Sculpting a minibinder against a PRD domain-containing protein

The target is a PRD domain-containing protein from Leptotrichiaceae, possibly a single domain of it. Its site is mostly helical, with hydrophobic patches bordered by charged residues.

Target sequence: MDKENLAFRLGILKEAGVINERIYDKLTLLIKYLYEKWKISLTESNGGMFITHLSMALKRIEENEKVSNIDERVFQEVLKSEKLEEIKEIYNDIEKNVFIEKLPEEEKKYILVNLLLIKENK

The starting minibinder has 73 residues and three helices: MSRALVEAVFEGFFRDLMRLPPEQLAVMRRRAKELFLNSDDDELAPAAFRYYLRLEAAILQRERERRGRRRRR

Folding the sequences together gives this model.
Amino acid sequence: MDKENLAFRLGILKEAGVINERIYDKLTLLIKYLYEKWKISLTESNGGMFITHLSMALKRIEENEKVSNIDERVFQEVLKSEKLEEIKEIYNDIEKNVFIEKLPEEEKKYILVNLLLIKENK
Amino acid sequence: MSRALVEAVFEGFFRDLMRLPPEQLAVMRRRAKELFLNSDDDELAPAAFRYYLRLEAAILQRERERRGRRRRR
Repeated sequence: MDKENLAFRLGILKEAGVINERIYDKLTLLIKYLYEKWKISLTESNGGMFITHLSMALKRIEENEKVSNIDERVFQEVLKSEKLEEIKEIYNDIEKNVFIEKLPEEEKKYILVNLLLIKENK
Repeated sequence: MSRALVEAVFEGFFRDLMRLPPEQLAVMRRRAKELFLNSDDDELAPAAFRYYLRLEAAILQRERERRGRRRRR
């Protein structure tokens, strides 16, 4: 496993003009922060689509655009999970210490879904 | 593990790609292909190839939708 795998995705997004340097740096920090504090190792298989979506979500937030991301029936499975409180704790921590801003509810839901998937595969 | 959760993540990812300007998608596809073809890294090259395939699928889907609109006129 190469800790540089997700860097290629972020690099391609920045080169294509999808994200700027601020978003690139923030997501690079997120990857490192999840590993160092929460022992969550993001890889291509569990995190490639997640990081790509977050890149575009942060771009949309900077541009004040809104999109619906998650079917409510799907999110109900997150609410029923015995891991719910754990993933909420992780989310609150990364919102406070990495994003340093309140994210729109639909983006929060997307992050919670991905955190649940990652924790279930561990 | 719920297949509905996995499907929702993939659908969001693909929808995001479909919303990008075509020129940005083209740059992303080209760069992912270059990484796949030029990398000697056993993990990076397959990852870049899978990413390339997803970008190709998004580009092809946009072409099908554009042709559908042109068929009316």

All structures and binding effects here are computed, and none comes from experiment. Each mutant is built from, and compared with, the incumbent, the best design so far. Substitutions are always in the binder.

The first mutant combines p.Val9Lys and p.Glu43Tyr. Val9, in helix 1, rests against target Met49, Asn114 and Leu117, while Glu43, in helix 3, meets target Met1. The result is a large predicted loss, with no reliable binding pose. Burying a charge among greasy side chains may be costly, but either substitution could be responsible.

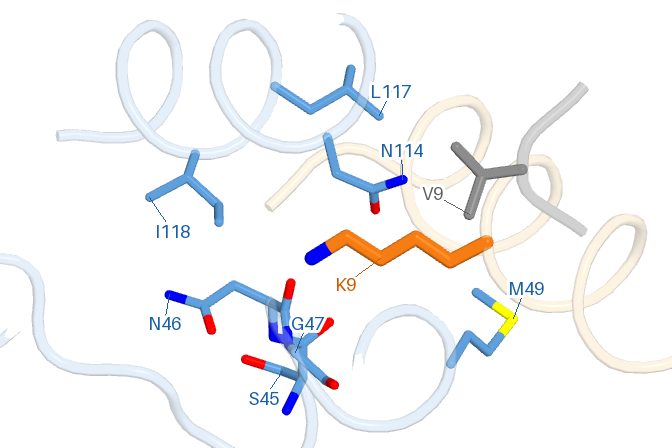
p.Val9Lys overlaid on the earlier pose near target Met49, Asn114 and Leu117, with the old side chain gray, the new orange and the target blue. The close-ups each come from a single predicted structure, whose polar contacts are dashed; the discussion ignores those that don't recur across predictions.

Next, p.Val9Tyr comes with p.Ala8Val, whose alanine touches target Val74. The pair is predicted to be tolerated, and the incumbent stays. Val8 adds target Asp71, while Tyr9 spreads across target Ile70, Val74, Tyr110, Val113 and Leu117 and hydrogen-bonds to Asn114 and the Tyr110 backbone. Contacts lost by binder Ser2 and Leu5 may offset these additions.

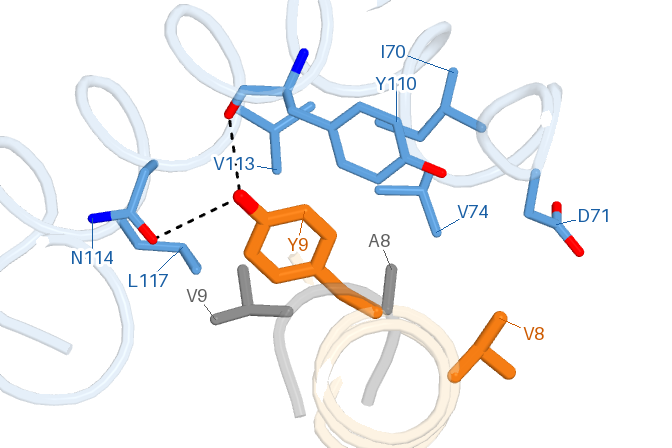
p.Val9Tyr and p.Ala8Val with target Ile70, Asp71, Val74, Tyr110 and Asn114.

Arg31, in helix 2, lies along target Ile12 and Glu15 and forms a salt bridge with the latter. A mutant pairing p.Arg31Val with p.Glu43Lys ranks far worse and cannot be placed with confidence. Valine lacks the reach and charge for that bridge, though the charge reversal at 43 may matter too.

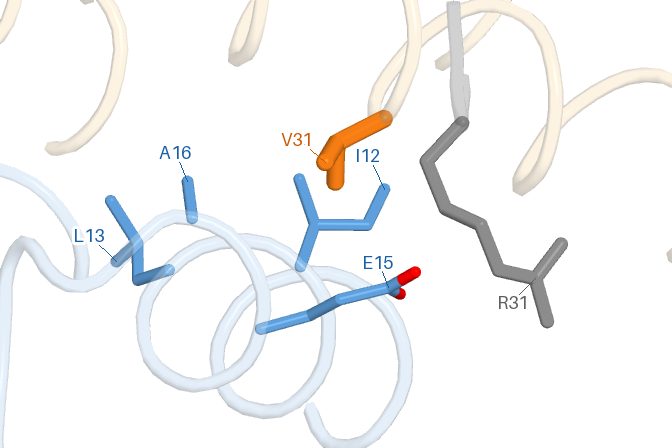
p.Arg31Val overlaid on the earlier pose beside target Ile12 and Glu15.

Another mutant joins p.Arg31Trp to p.Gln24Phe. Gln24, also in helix 2, touches target Val18 and hydrogen-bonds to the Gly17 backbone. This combination is computed to be strongly unfavorable, again without a dependable pose. Trading both polar anchors for bulky rings is a plausible cause, but their shares cannot be separated.

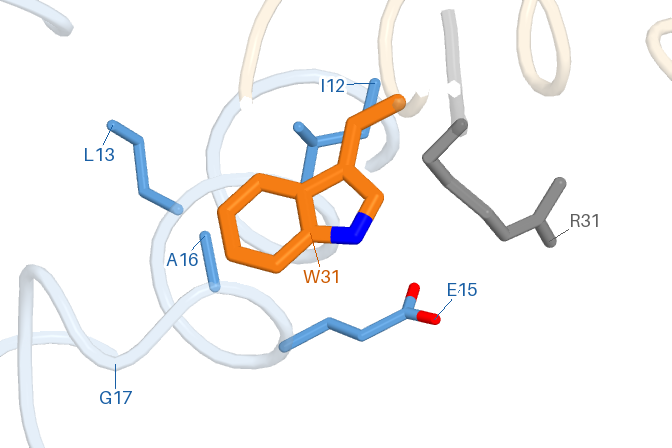
p.Arg31Trp overlaid on the earlier pose near target Ile12, Glu15 and Ala16.

In helix 3, p.Arg54His replaces an arginine close to the target's likewise positive Arg9. The modelled interface improves greatly, making this the new incumbent. His54 has no consistent partner here, so the likely benefit is relief of repulsion by a shorter, mostly neutral side chain.

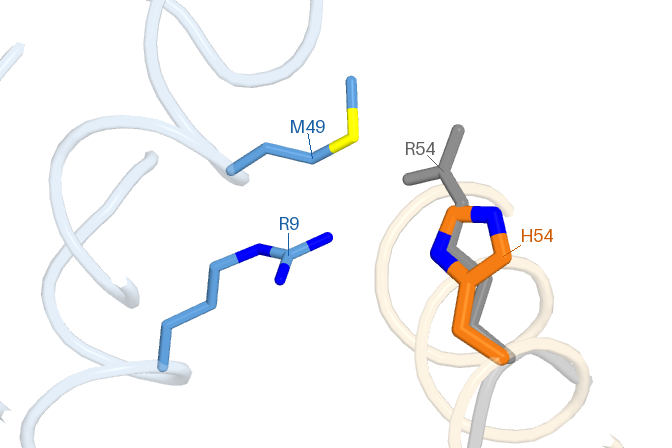
p.Arg54His with target Arg9 and Met49.

Then come p.Met1Ser and p.Glu43Asp. The binder's N-terminal Met1 leans on target Leu117 and Asn121, and Glu43 now hydrogen-bonds to target Asn5. Together they bring a predicted gain, and both are kept. The Ser1 backbone hydrogen-bonds to target Glu77, while Asp43 only grazes target Met1 and Asn5. These contacts do not reveal which substitution helps.

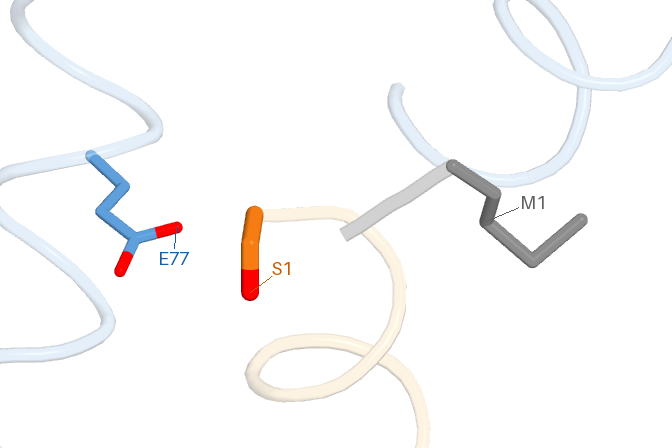
p.Met1Ser beside target Glu77, with the old binder overlaid on the new pose.

In helix 1, p.Ala4Ser and p.Phe10Ile alter an alanine that skims target Val74 and Glu77 and a phenylalanine against target Met49. The ranking holds level, so neither is retained. Ser4 hydrogen-bonds to Glu77, perhaps worth little where water competes, and Ile10 preserves the hydrophobic contact.

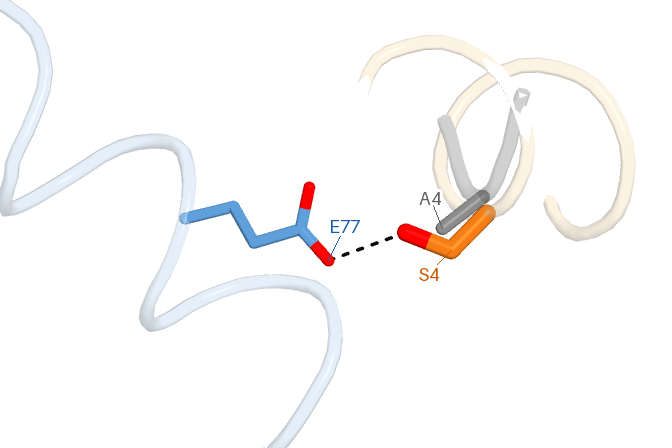
p.Ala4Ser next to target Glu77.

One turn along, p.Phe13Met changes a ring resting on target Met49 and Thr52. It is predicted to be tolerated, without displacing the incumbent. Methionine keeps both partners, suggesting that a flexible hydrophobic chain can stand in for the ring.

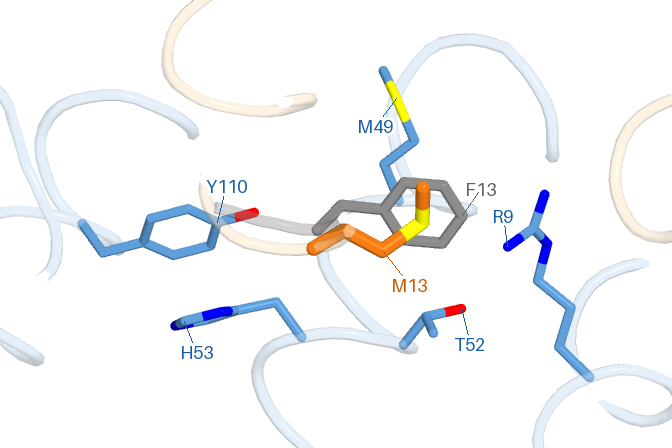
p.Phe13Met with target Met49, Thr52 and His53.

With p.Ala8Asp, the alanine facing target Val74 becomes an acid. The modelled interface deteriorates. Asp8 still touches Val74 and hydrogen-bonds to the target's Asp71 backbone, but that probably fails to repay placing a carboxylate beside a hydrophobe and another acid.

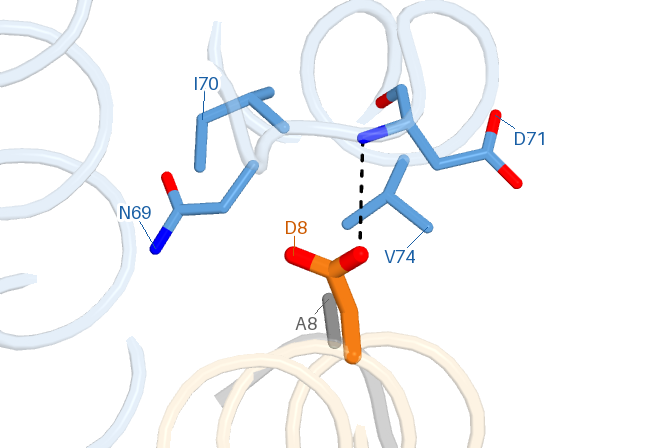
p.Ala8Asp near target Asp71 and Val74.

The next mutant carries p.Val9Ala and p.Tyr51Phe. Val9 currently touches target Met49 and Asn114, with a backbone hydrogen bond to Tyr110, and Tyr51, in helix 3, sits against target Phe8, Arg9 and Ile12. The pair is computed to be favorable and becomes the incumbent. Ala9 keeps only the backbone bond, and Phe51 keeps the tyrosine's partners. Elsewhere, binder Gly12, Met28 and His54 pick up target His53, Val18 and Met49, respectively. The trimmed side chains may let the helices settle closer, though neither is tested alone.

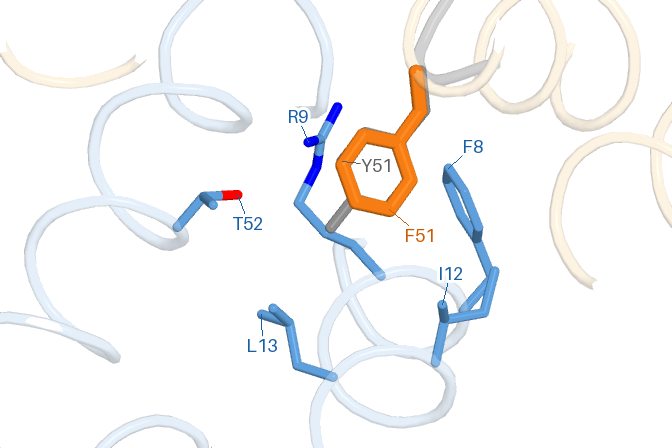
p.Tyr51Phe with target Phe8, Arg9 and Ile12.

Back at the alanine skimming target Val74 and Glu77, p.Ala4Leu adds bulk. The ranking is essentially unchanged, and alanine stays. Leucine hardly reaches those residues either, so the position seems peripheral.

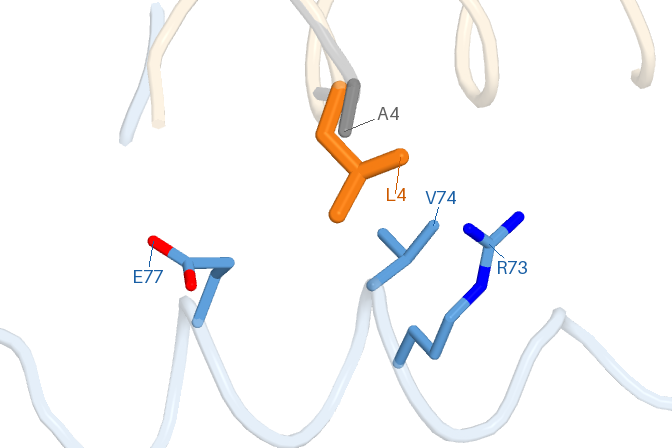
p.Ala4Leu near target Arg73, Val74 and Glu77.

Met18, in helix 1, has no lasting contact with the target. Its replacement, p.Met18Ser, is predicted to be damaging. Serine has no partner either, but binder Gly12 and Asp16 lose contacts with target His53, as does His54 with Met49. The effect looks indirect, perhaps because serine supports a helix less well.

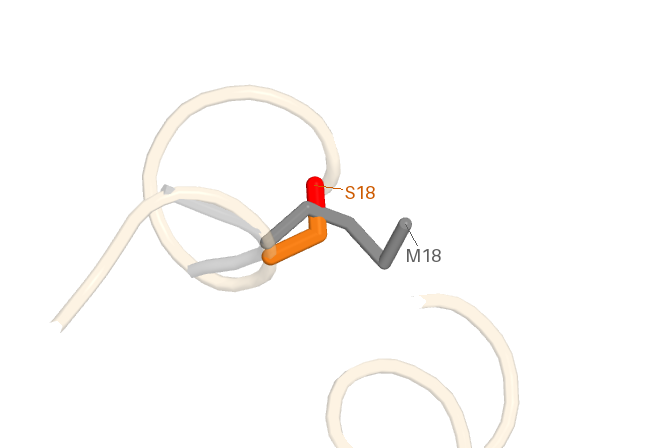
p.Met18Ser, with no target residue close enough to draw.

In helix 3, p.Arg50Asn shortens a side chain that brushes target Glu44 and Ser45. The mutant ranks about level and is set aside. Asn50 hydrogen-bonds to Glu44, apparently an even trade for a loose electrostatic attraction.

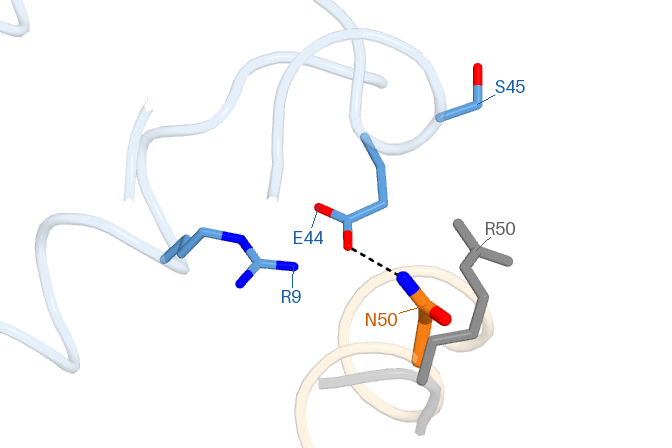
p.Arg50Asn with target Arg9, Glu44 and Ser45.

Helix 1 then receives p.Phe13Leu and p.Asp16Pro. Phe13 covers target Met49 and Thr52, while Asp16 touches target Met56, hydrogen-bonds to His53 and forms a salt bridge with Arg60. A large predicted loss follows. Leu13 keeps both partners, but Pro16 retains only Met56. Proline is the likelier culprit, since it removes the polar links and tends to distort helices, though it is not isolated.

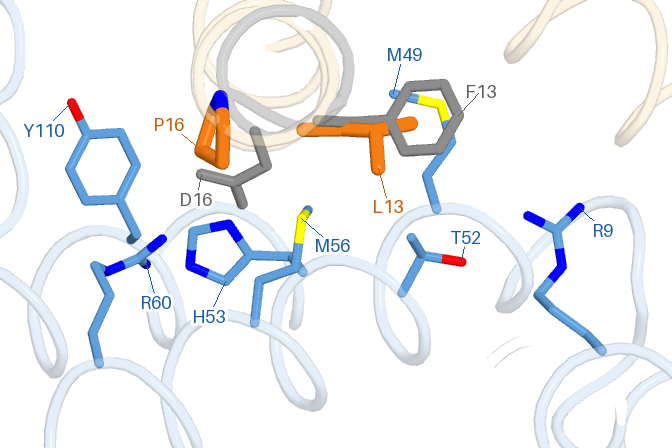
p.Phe13Leu and p.Asp16Pro with target Met49, Thr52, His53, Met56 and Arg60.

The p.Phe13Met substitution returns alongside p.Arg62Lys, at a helix 3 position with no regular target partner. The computed effect is neutral, and the incumbent stands. Met13 again holds target Met49 and Thr52, and Lys62 conserves the charge without engaging the target.

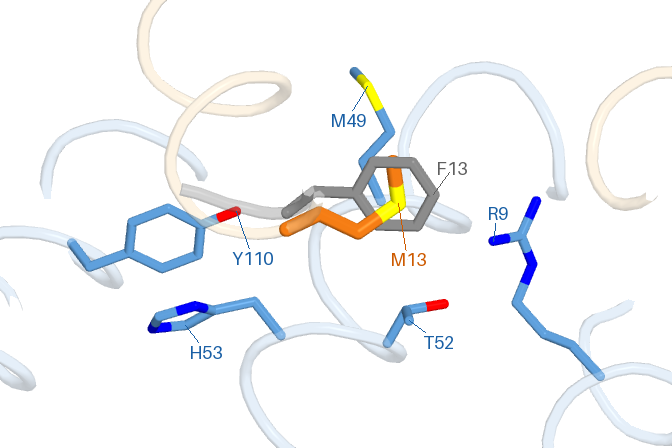
p.Phe13Met among target Met49, Thr52, His53 and Tyr110.

In helix 2, p.Met28Tyr alters a methionine nestled among target Ile12, Leu13, Ala16 and Val18. This mutant ranks far worse and yields no trustworthy pose. A rigid ring with a polar tip probably cannot fit the hollow that methionine bends to fill.

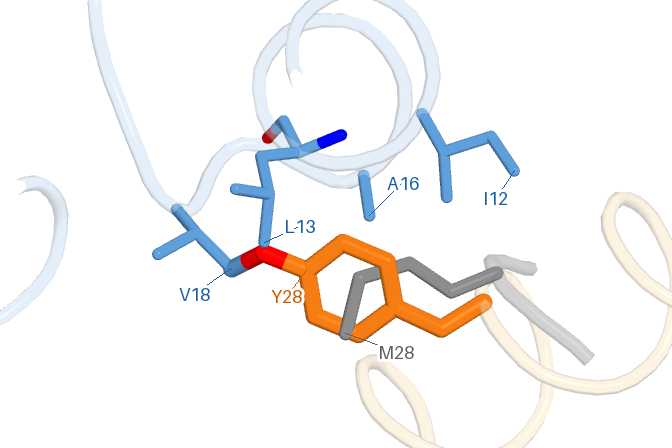
p.Met28Tyr with target Ile12, Leu13, Ala16 and Val18.

The best design carries p.Met1Ser, p.Val9Ala, p.Glu43Asp, p.Tyr51Phe and p.Arg54His. It ranks far better than the start and has a confidently predicted interface.

Final sequence: SSRALVEAAFEGFFRDLMRLPPEQLAVMRRRAKELFLNSDDDDLAPAAFRFYLHLEAAILQRERERRGRRRRR

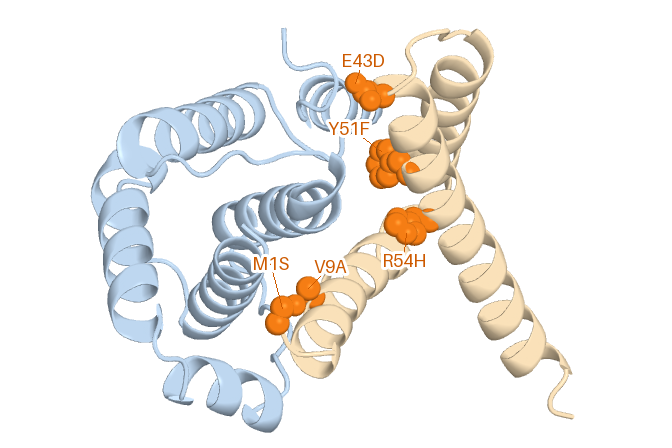
The final complex, with the target pale blue, the binder pale orange and the side chains that differ from the start as orange spheres.

The predictions favor a binder that covers this target's hydrophobic patches with well-fitted nonpolar side chains. In helix 1, Leu5 and Ala8 meet the surface around target Val74, and positions 10 and 13 need hydrophobic, though apparently not aromatic, residues against target Met49. Position 9 accepts alanine or tyrosine in the pairs tried. In helix 2, flexible Met28 fills the hollow by target Ile12, and in helix 3, Phe51 lies against target Phe8, Arg9 and Ile12.

They also favor keeping the polar anchors: binder Asp16 to target His53 and Arg60, binder Arg31 to target Glu15, and binder Gln24 to the target's Gly17 backbone, although each is only changed in a double mutant. The clearest preference is for no arginine at binder position 54, beside target Arg9. Tyrosine at 28, aspartate at 8 and serine at 18 are best avoided, with lysine at 9, proline at 16 and tyrosine or lysine at 43 also suspect. Extra hydrogen bonds at the rim, from positions 4 or 50, bring no predicted gain.